# Designing a Minibinder for a Pseudanabaena HEPN Domain Protein

A phenylalanine stands out among the many charged side chains on one helical face of the target, a HEPN domain protein from Pseudanabaena.

Target sequence: MTDIQKFIALANEEIETAELLVKAGRYRLYLSRSYYAMYYMSQALLLSEDFEASTHRGLFKLLGLHFVKTGKISNDLAKSLASAYDDQQMSDYNIRFEPTKEEALEAIFEAQKFIEFIYPMLDD

Starting 90-residue minibinder: VDYEIKRTVTNEPGGRRLLRANVGGVEIPIFLASKDGDDDGDDAIAEARASLDEAHKQLKALEKAGKISREVMLEILVEAYAEFRAIARR

This is the structural model for those sequences.
């Protein structure tokens, strides 16, 4: 299993976990799972072109320089990743965060769309 | 409004999956996809993606018309994308 395939497997595990949590009526930790699903798919994409990021901000920078500016992914797709990171960070600091089902489903759906956009880019 | 998602599998192995949503008595076909083992899997995946995109448009129109809530629309879409991923990414 290549490192790209390992990142894809991690992304799938994260999004599947988020989907299960929502079905179980557990809406609190969906943001972390949704974000990490998108993060791991982004790492797979970067590695497919021999880029590596060790920090979240480094990943956003490399994605911007090499995929957004070149037109390989839309700016909106990159913004959805950055927004998911910000939301995840906010929820970690706010013990009073009580997300609704709709909010959880929205975040999961955005992550699902992100993953399905990236998948074909990883096929040769 | 209530909704129900129905799954139908025809013939195993290589059967097809049909995902449908019944929303307030209206049937919306979500997608038809081969289960696995299809040598023309790219064409079957492309058909499933096209039907998923069409279902998304129909659900959005219903939501915009006030026929379903945003939450119900998202529940159906999240389930449909999960099913698509399970078929397309094995």
């Amino acid at each position: 299993m290549t490192d790209i395939q390992k990142f894809i497997a991690l992304a799938n595990e994260e999004i599947e976990t988020a989907e299960l949590l929502v079905k179980a009526g557990r809406y609190r930790l969906y943001l972390s799972r949704s974000y990490y699903a998108m993060y791991y798919m982004s790492q797979a994409l970067l590695l497919s072109e021999d880029f590596e990021a060790s920090t979240h901000r480094g990943l956003f920078k490399l994605l911007g320089l090499h995929f957004v500016k070149t037109g390989k992914i839309s700016n909106d797709l990159a913004k959805s990743l950055a927004s998911a990171y910000d939301d995840q960070q906010m929820s970690d600091y706010n013990i009073r965060f009580e997300p609704t089902k709709e909010e959880a489903l929205e975040a999961i759906f955005e992550a699902q769309k992100f993953i399905e956009f990236i998948y074909p880019m990883l096929d040769d | 409004v209530d909704y129900e998602i129905k799954r139908t599998v025809t013939n195993e192995p290589g059967g097809r999956r049909l995902l449908r949503a019944n929303v307030g008595g209206v049937e919306i076909p979500i997608f038809l996809a081969s289960k696995d083992g299809d040598d023309d899997g790219d064409d079957a995946i492309a058909e499933a993606r096209a039907s998923l995109d069409e279902a998304h448009k129909q659900l959005k129109a219903l939501e915009k018309a006030g026929k379903i809530s945003r939450e119900v629309m998202l529940e159906i879409l999240v389930e449909a994308y999960a099913e698509f991923r399970a078929i397309a990414r094995r």

That residue, target Phe109, is surrounded by His56 from the binder's first helix and Leu74, Leu77, Val78 and Tyr81 from its second. All structures and binding effects here are a prediction model's estimates, presumably reasonable but never measured. Each candidate is compared with its parent, the best design so far.

1. E79A/A82E alters the second helix, where Glu79 forms a salt bridge with target Lys23 and Ala82 grazes target Glu19 and Gln112. The thing to know is that predicted binding hardly changes, so the parent stays. Binder Glu82 takes over the bridge but sits near the like-charged target Glu19, apparently an even trade.

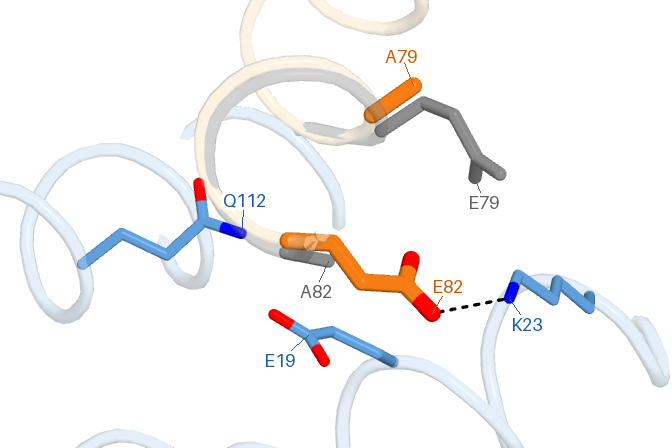
E79A/A82E near target Glu19, Lys23 and Gln112, with old side chains gray, new ones orange and target residues blue. Dashes in these pictures mark polar contacts in a single prediction; the text counts only contacts that most of the models share.

2. V78F/A82L enlarges binder Ala82 and Val78, which nestles among target Leu105, Ile108, Phe109 and Gln112. In predicted binding, the advantage goes heavily to the parent. Binder Phe78 keeps target Leu105 but otherwise shifts to Glu19, Val22 and Lys23, while binder Leu82 meets target Glu19. The combined bulk probably displaces the helix.

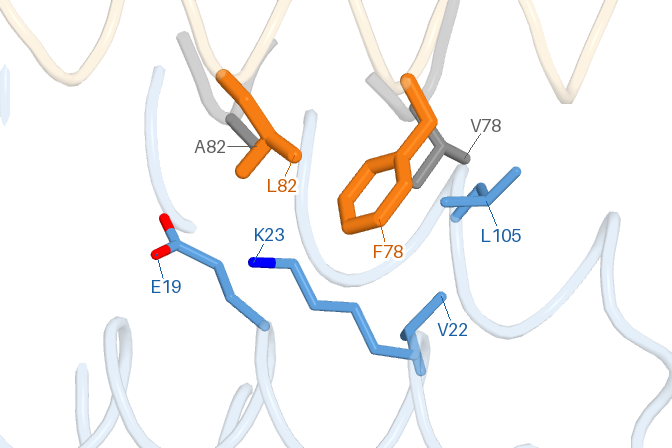
V78F/A82L near target Glu19, Val22, Lys23 and Leu105, with the old binder overlaid on the new pose.

3. V78Q/F84N puts amides in place of binder Val78, beside target Phe109, and binder Phe84, against target Glu116. Following these replacements, the binder is predicted to bind far more weakly. It cannot be placed reliably, so lost hydrophobic packing is only a plausible explanation.

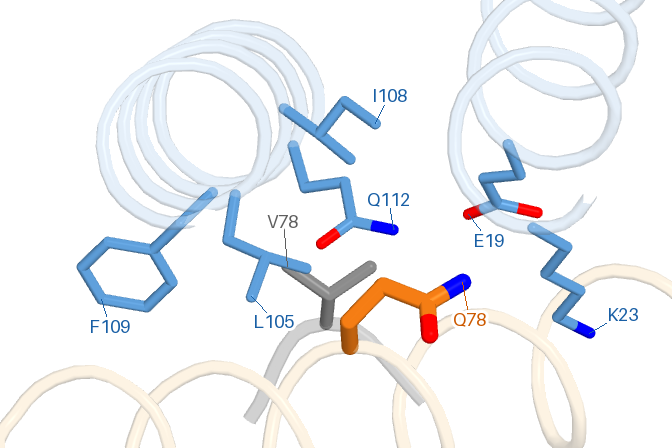
V78Q with target Glu19, Lys23, Leu105, Ile108, Phe109 and Gln112.

4. E71L/R89L changes both ends of the second helix: Glu71 touches target Lys101, while Arg89 pairs with target Glu116 and rests on Tyr119. Checked in silico, it looks like a wash and is not kept. The leucines retain the packing, Leu71 adds target Glu102, and binder Arg49 now bridges to target Glu116, perhaps compensating.

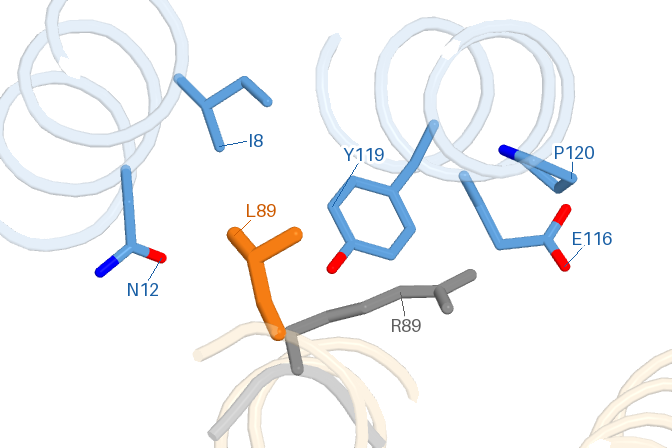
R89L with target Ile8, Asn12, Glu116, Tyr119 and Pro120.

5. V78Y/Y81L replaces two binder residues that both touch target Phe109 and Gln112. The main point is that the modelled interaction is about as strong as before, so the parent stays. Binder Leu81 keeps its predecessor's partners, and Tyr78 hydrogen-bonds to the target backbone at Leu105 and Phe109. These bonds may offset losses, including binder Leu74's contact with target Phe109.

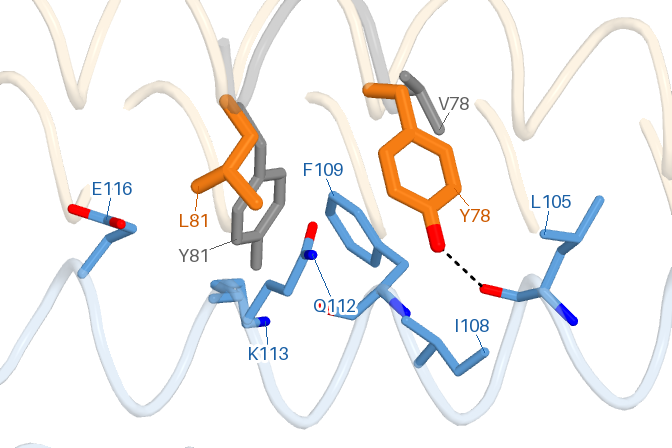
V78Y/Y81L with target Leu105, Phe109, Gln112 and Glu116, with the old binder overlaid on the new pose.

6. K6R/E79K changes binder Lys6, on the first strand with no lasting target contact, and reverses the charge facing target Lys23. Against the parent, the prediction is a tie, and neither replacement is kept. Binder Lys79 finds no partner, suggesting that the bridge to target Lys23 is dispensable.

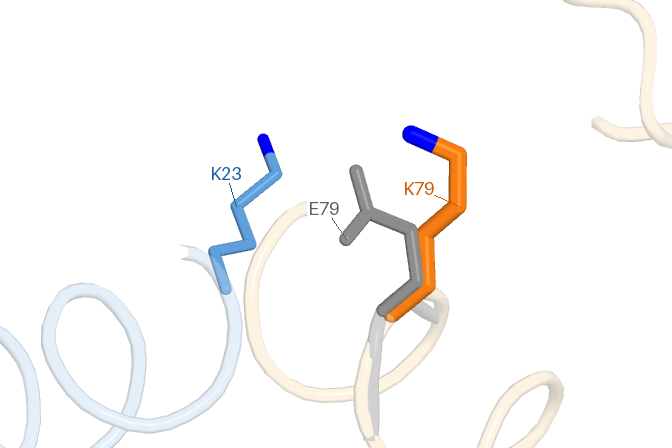
E79K with target Lys23.

7. A82H/R89I replaces binder Ala82, which brushes target Glu19, and binder Arg89, the partner of target Glu116 and Tyr119. Afterward, the binder is expected to bind about as strongly, and the parent stands. Binder Ile89 still leans on target Tyr119, and a hydrogen bond from binder His82 to target Glu19 may balance the lost salt bridge.

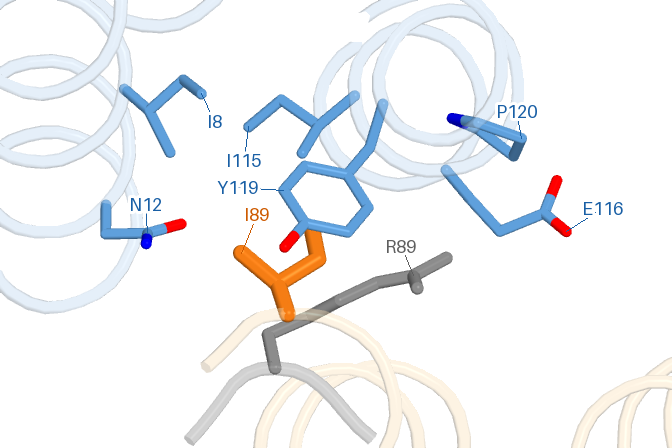
R89I with target Glu116, Tyr119, Pro120 and their neighbors.

8. G41D/I45E adds acidic groups in a binder loop and the first helix, where neither original residue steadily touches the target. In silico, this looks like an upgrade, and it becomes the parent. Binder Glu45 only skims target Pro120 and binder Asp41 has no lasting partner, so the contacts do not explain the gain.

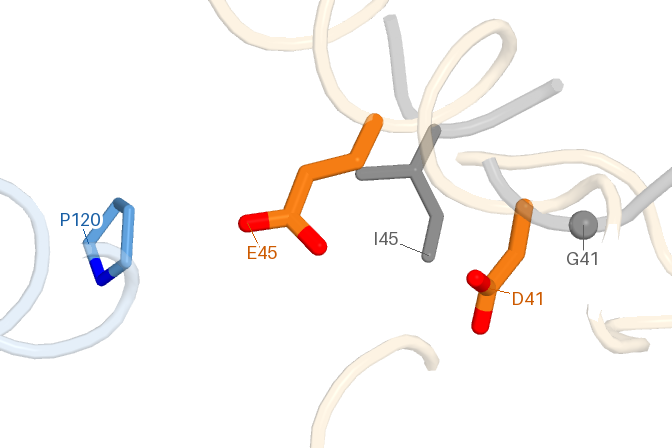
G41D/I45E with target Pro120.

9. V78F/A82L returns on the new parent, where Val78 still sits among target Leu105, Ile108, Phe109 and Gln112, and Ala82 grazes target Glu19. The thing to note is that it greatly weakens the predicted interaction. Binder Phe78 again moves toward target Val22 and Lys23, while binder Glu71 and Glu75 lose their packing against target Lys101, consistent with a displaced helix.

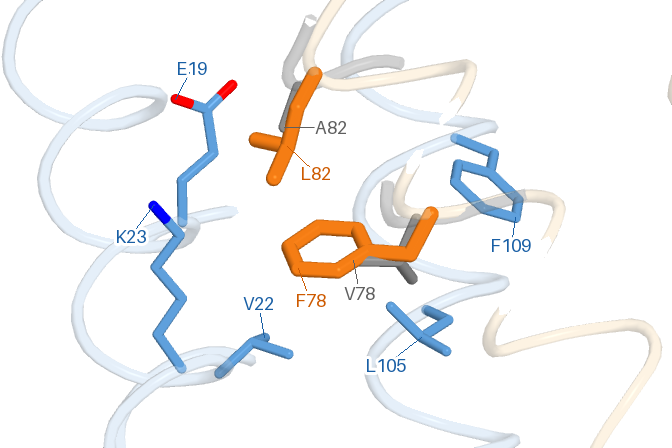
V78F/A82L near target Val22, Lys23, Leu105 and Phe109, with the old binder overlaid on the new pose.

10. H56Y/L74E changes two binder residues bordering target Phe109, of which Leu74 also touches target Leu105 and Glu106. The computed comparison favors the parent by a wide margin. No dependable binding arrangement emerges, but a carboxylate would probably be costly between hydrophobic residues and another acid. The tyrosine may also contribute.

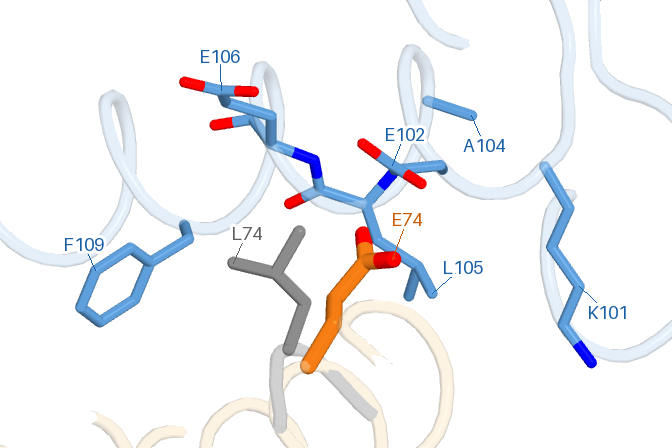
L74E near target Glu102, Leu105, Glu106 and Phe109, with the candidate overlaid on the parent's pose.

11. F84E/R85V replaces binder Phe84, against target Glu116, and binder Arg85, which lies on target Ile15 and pairs with Glu19. Following this change, predicted binding is much weaker. Binder Val85 loses both contacts, and Glu84 brings negative charge close to target Glu116. Either could be responsible.

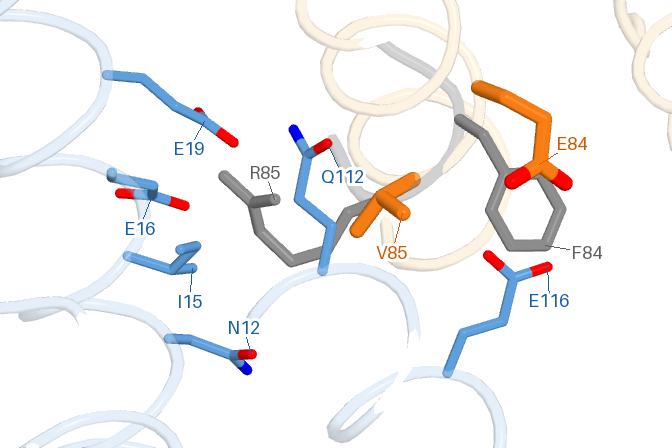
F84E/R85V with target Ile15, Glu19, Glu116 and their neighbors.

12. R70Y/E71Y alters the start of the second helix, where Arg70 bridges to target Glu102 and Glu106, and Glu71 touches target Lys101. Checked computationally, it looks like a downgrade. Both tyrosines contact target Glu106, binder Tyr70 with a hydrogen bond, but neutral rings probably cannot make up for the lost charge pairing.

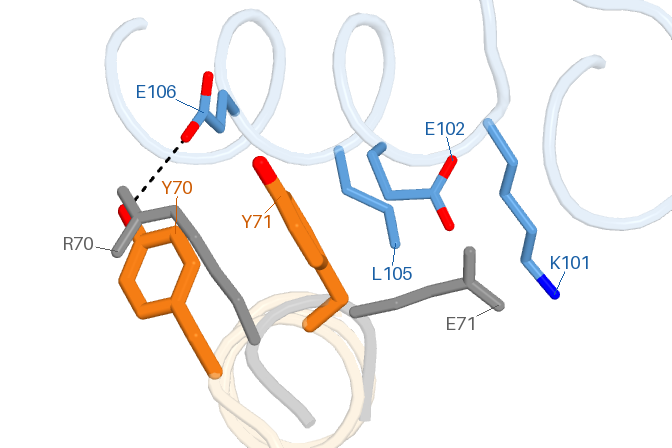
R70Y/E71Y with target Lys101, Glu102, Leu105 and Glu106.

13. E75K/R85E reverses two binder charges, paired respectively with target Lys101 and Glu19. The essential result is a far weaker modelled interaction. Binder Lys75 now lies near target Lys101, and binder Glu85 near target Glu116. Repulsion and the broken pairs likely outweigh a new bridge from binder Glu71 to target Lys101.

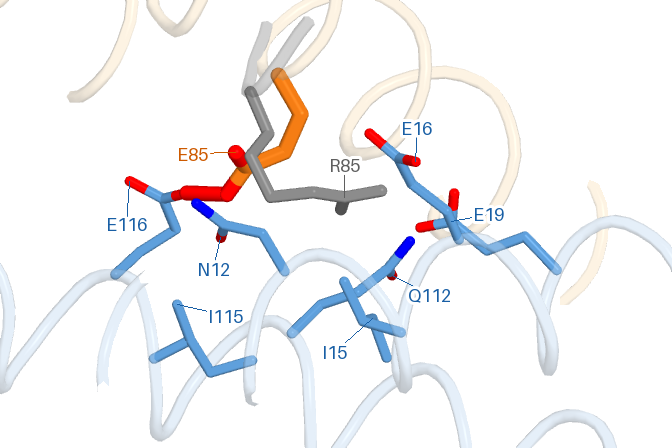
R85E with target Ile15, Glu16, Glu19, Glu116 and their neighbors.

14. H56V/Y81H shrinks two binder residues flanking target Phe109, of which Tyr81 also covers target Gln112, Lys113 and Glu116. In predicted binding, the parent has the advantage. Binder Val56 loses contact, His81 no longer reaches target Lys113, and binder Phe84 and Arg89 disengage from target Glu116. Smaller side chains seem to cover this surface less well when combined this way.

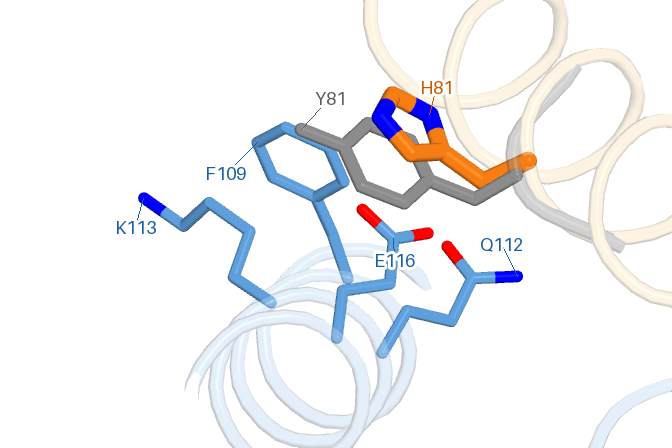
Y81H with target Phe109, Gln112, Lys113 and Glu116.

15. L74Y/R85Y replaces binder Leu74, against target Leu105, Glu106 and Phe109, and binder Arg85, against target Ile15 and Glu19. With these tyrosines, the binder is expected to bind more weakly. Binder Tyr74 keeps its partners and hydrogen-bonds to target Glu106, whereas binder Tyr85 merely brushes target Glu116, making the lost arginine the likelier cause.

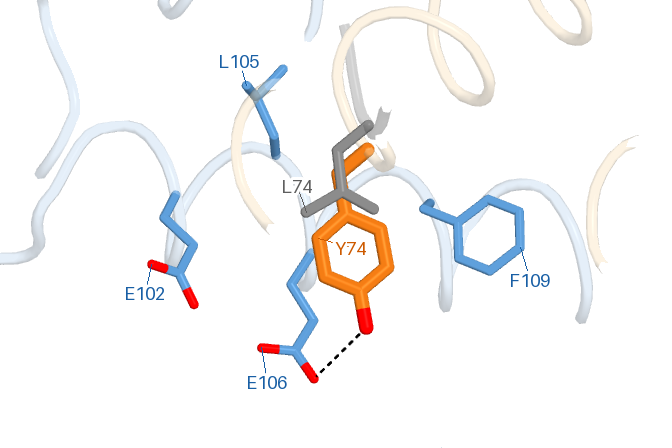
L74Y with target Glu102, Leu105, Glu106 and Phe109.

16. I5L/K6R makes conservative replacements in the binder's first strand, where neither residue has a lasting target contact. Tested in silico, it looks like an improvement and becomes the parent. The new residues also stay off the target, leaving the gain unexplained by contacts.

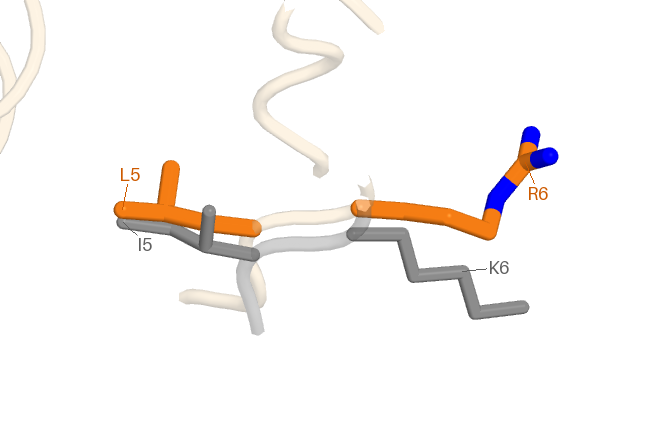
I5L/K6R, with no target residue near enough to draw.

17. R85T/R89L removes the binder arginines paired with target Glu19 and Glu116, the second now also hydrogen-bonded to target Tyr119. The thing to know is that this sharply weakens the predicted interaction. Binder Thr85 only grazes target Asn12, while binder Leu89 rests on target Tyr119. Since candidate 4 tolerates R89L, suspicion falls on R85T or on losing both charges together.

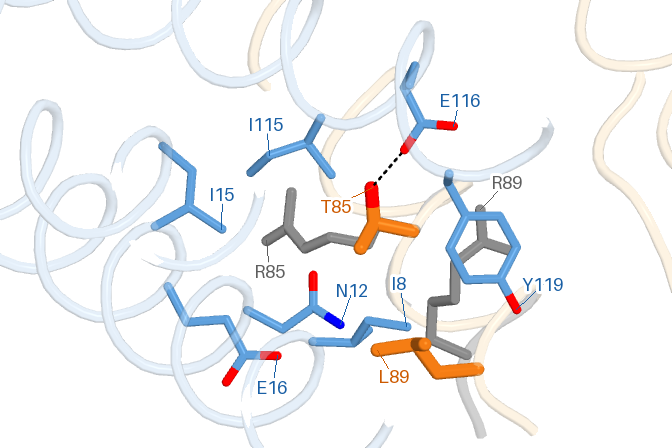
R85T/R89L with target Asn12, Ile15, Glu116, Tyr119 and their neighbors.

18. D42E/H56K alters the first helix, where Asp42 has no steady target partner and His56 lies against target Phe109. The computed advantage goes strongly to the parent. Binder Lys56 only skims target Phe109 and Lys113, and binder Arg49 leaves target Pro120. Lysine probably substitutes poorly for the ring, although D42E cannot be excluded.

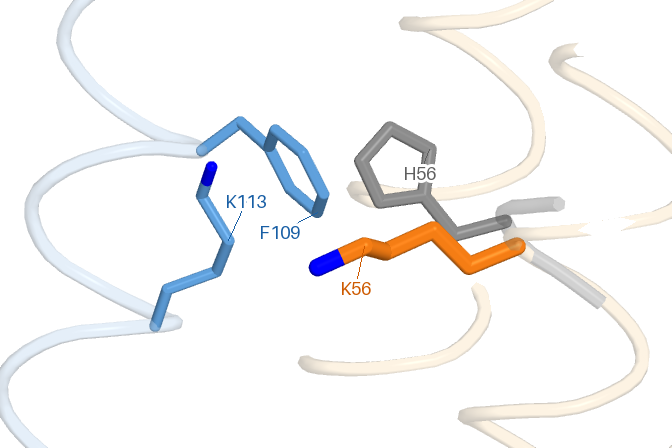
H56K with target Phe109 and Lys113.

The best design is candidate 16, which carries I5L/K6R/G41D/I45E and is predicted to bind far better than the start.

Final sequence: VDYELRRTVTNEPGGRRLLRANVGGVEIPIFLASKDGDDDDDDAEAEARASLDEAHKQLKALEKAGKISREVMLEILVEAYAEFRAIARR

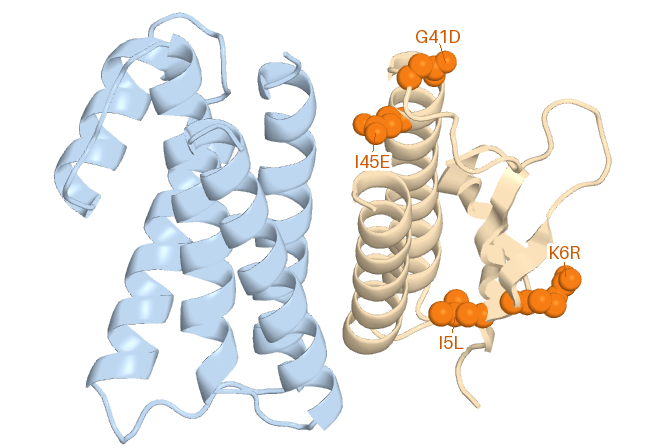
The final complex, with the target pale blue, the binder pale orange and side chains changed from the start as orange spheres.

Its confidently modelled interface retains the starting contacts. In addition, binder Arg49 engages target Glu116 and Pro120, and binder Arg89 hydrogen-bonds to target Tyr119. None of the four retained replacements makes a firm target contact, so their benefit is presumably indirect.

The predictions favor a binder that surrounds target Phe109 and neighboring Leu105 with aliphatic side chains at binder positions 74, 77 and 78 and rings at 56 and 81, although Tyr78 with Leu81 is tolerated. Around this center they favor complementary charges: binder Arg70 facing target Glu102 and Glu106, binder Glu75 facing target Lys101, and especially binder Arg85 facing target Glu19. The salt bridges of binder Glu79 and Arg89 appear replaceable.

Because the replacements come in pairs, individual roles remain inferences. With that caution, the predictions argue against combining binder Phe78 with Leu82, putting charged or amide side chains in the hydrophobic center, giving up His56 or Arg85, and placing acids near target Glu116.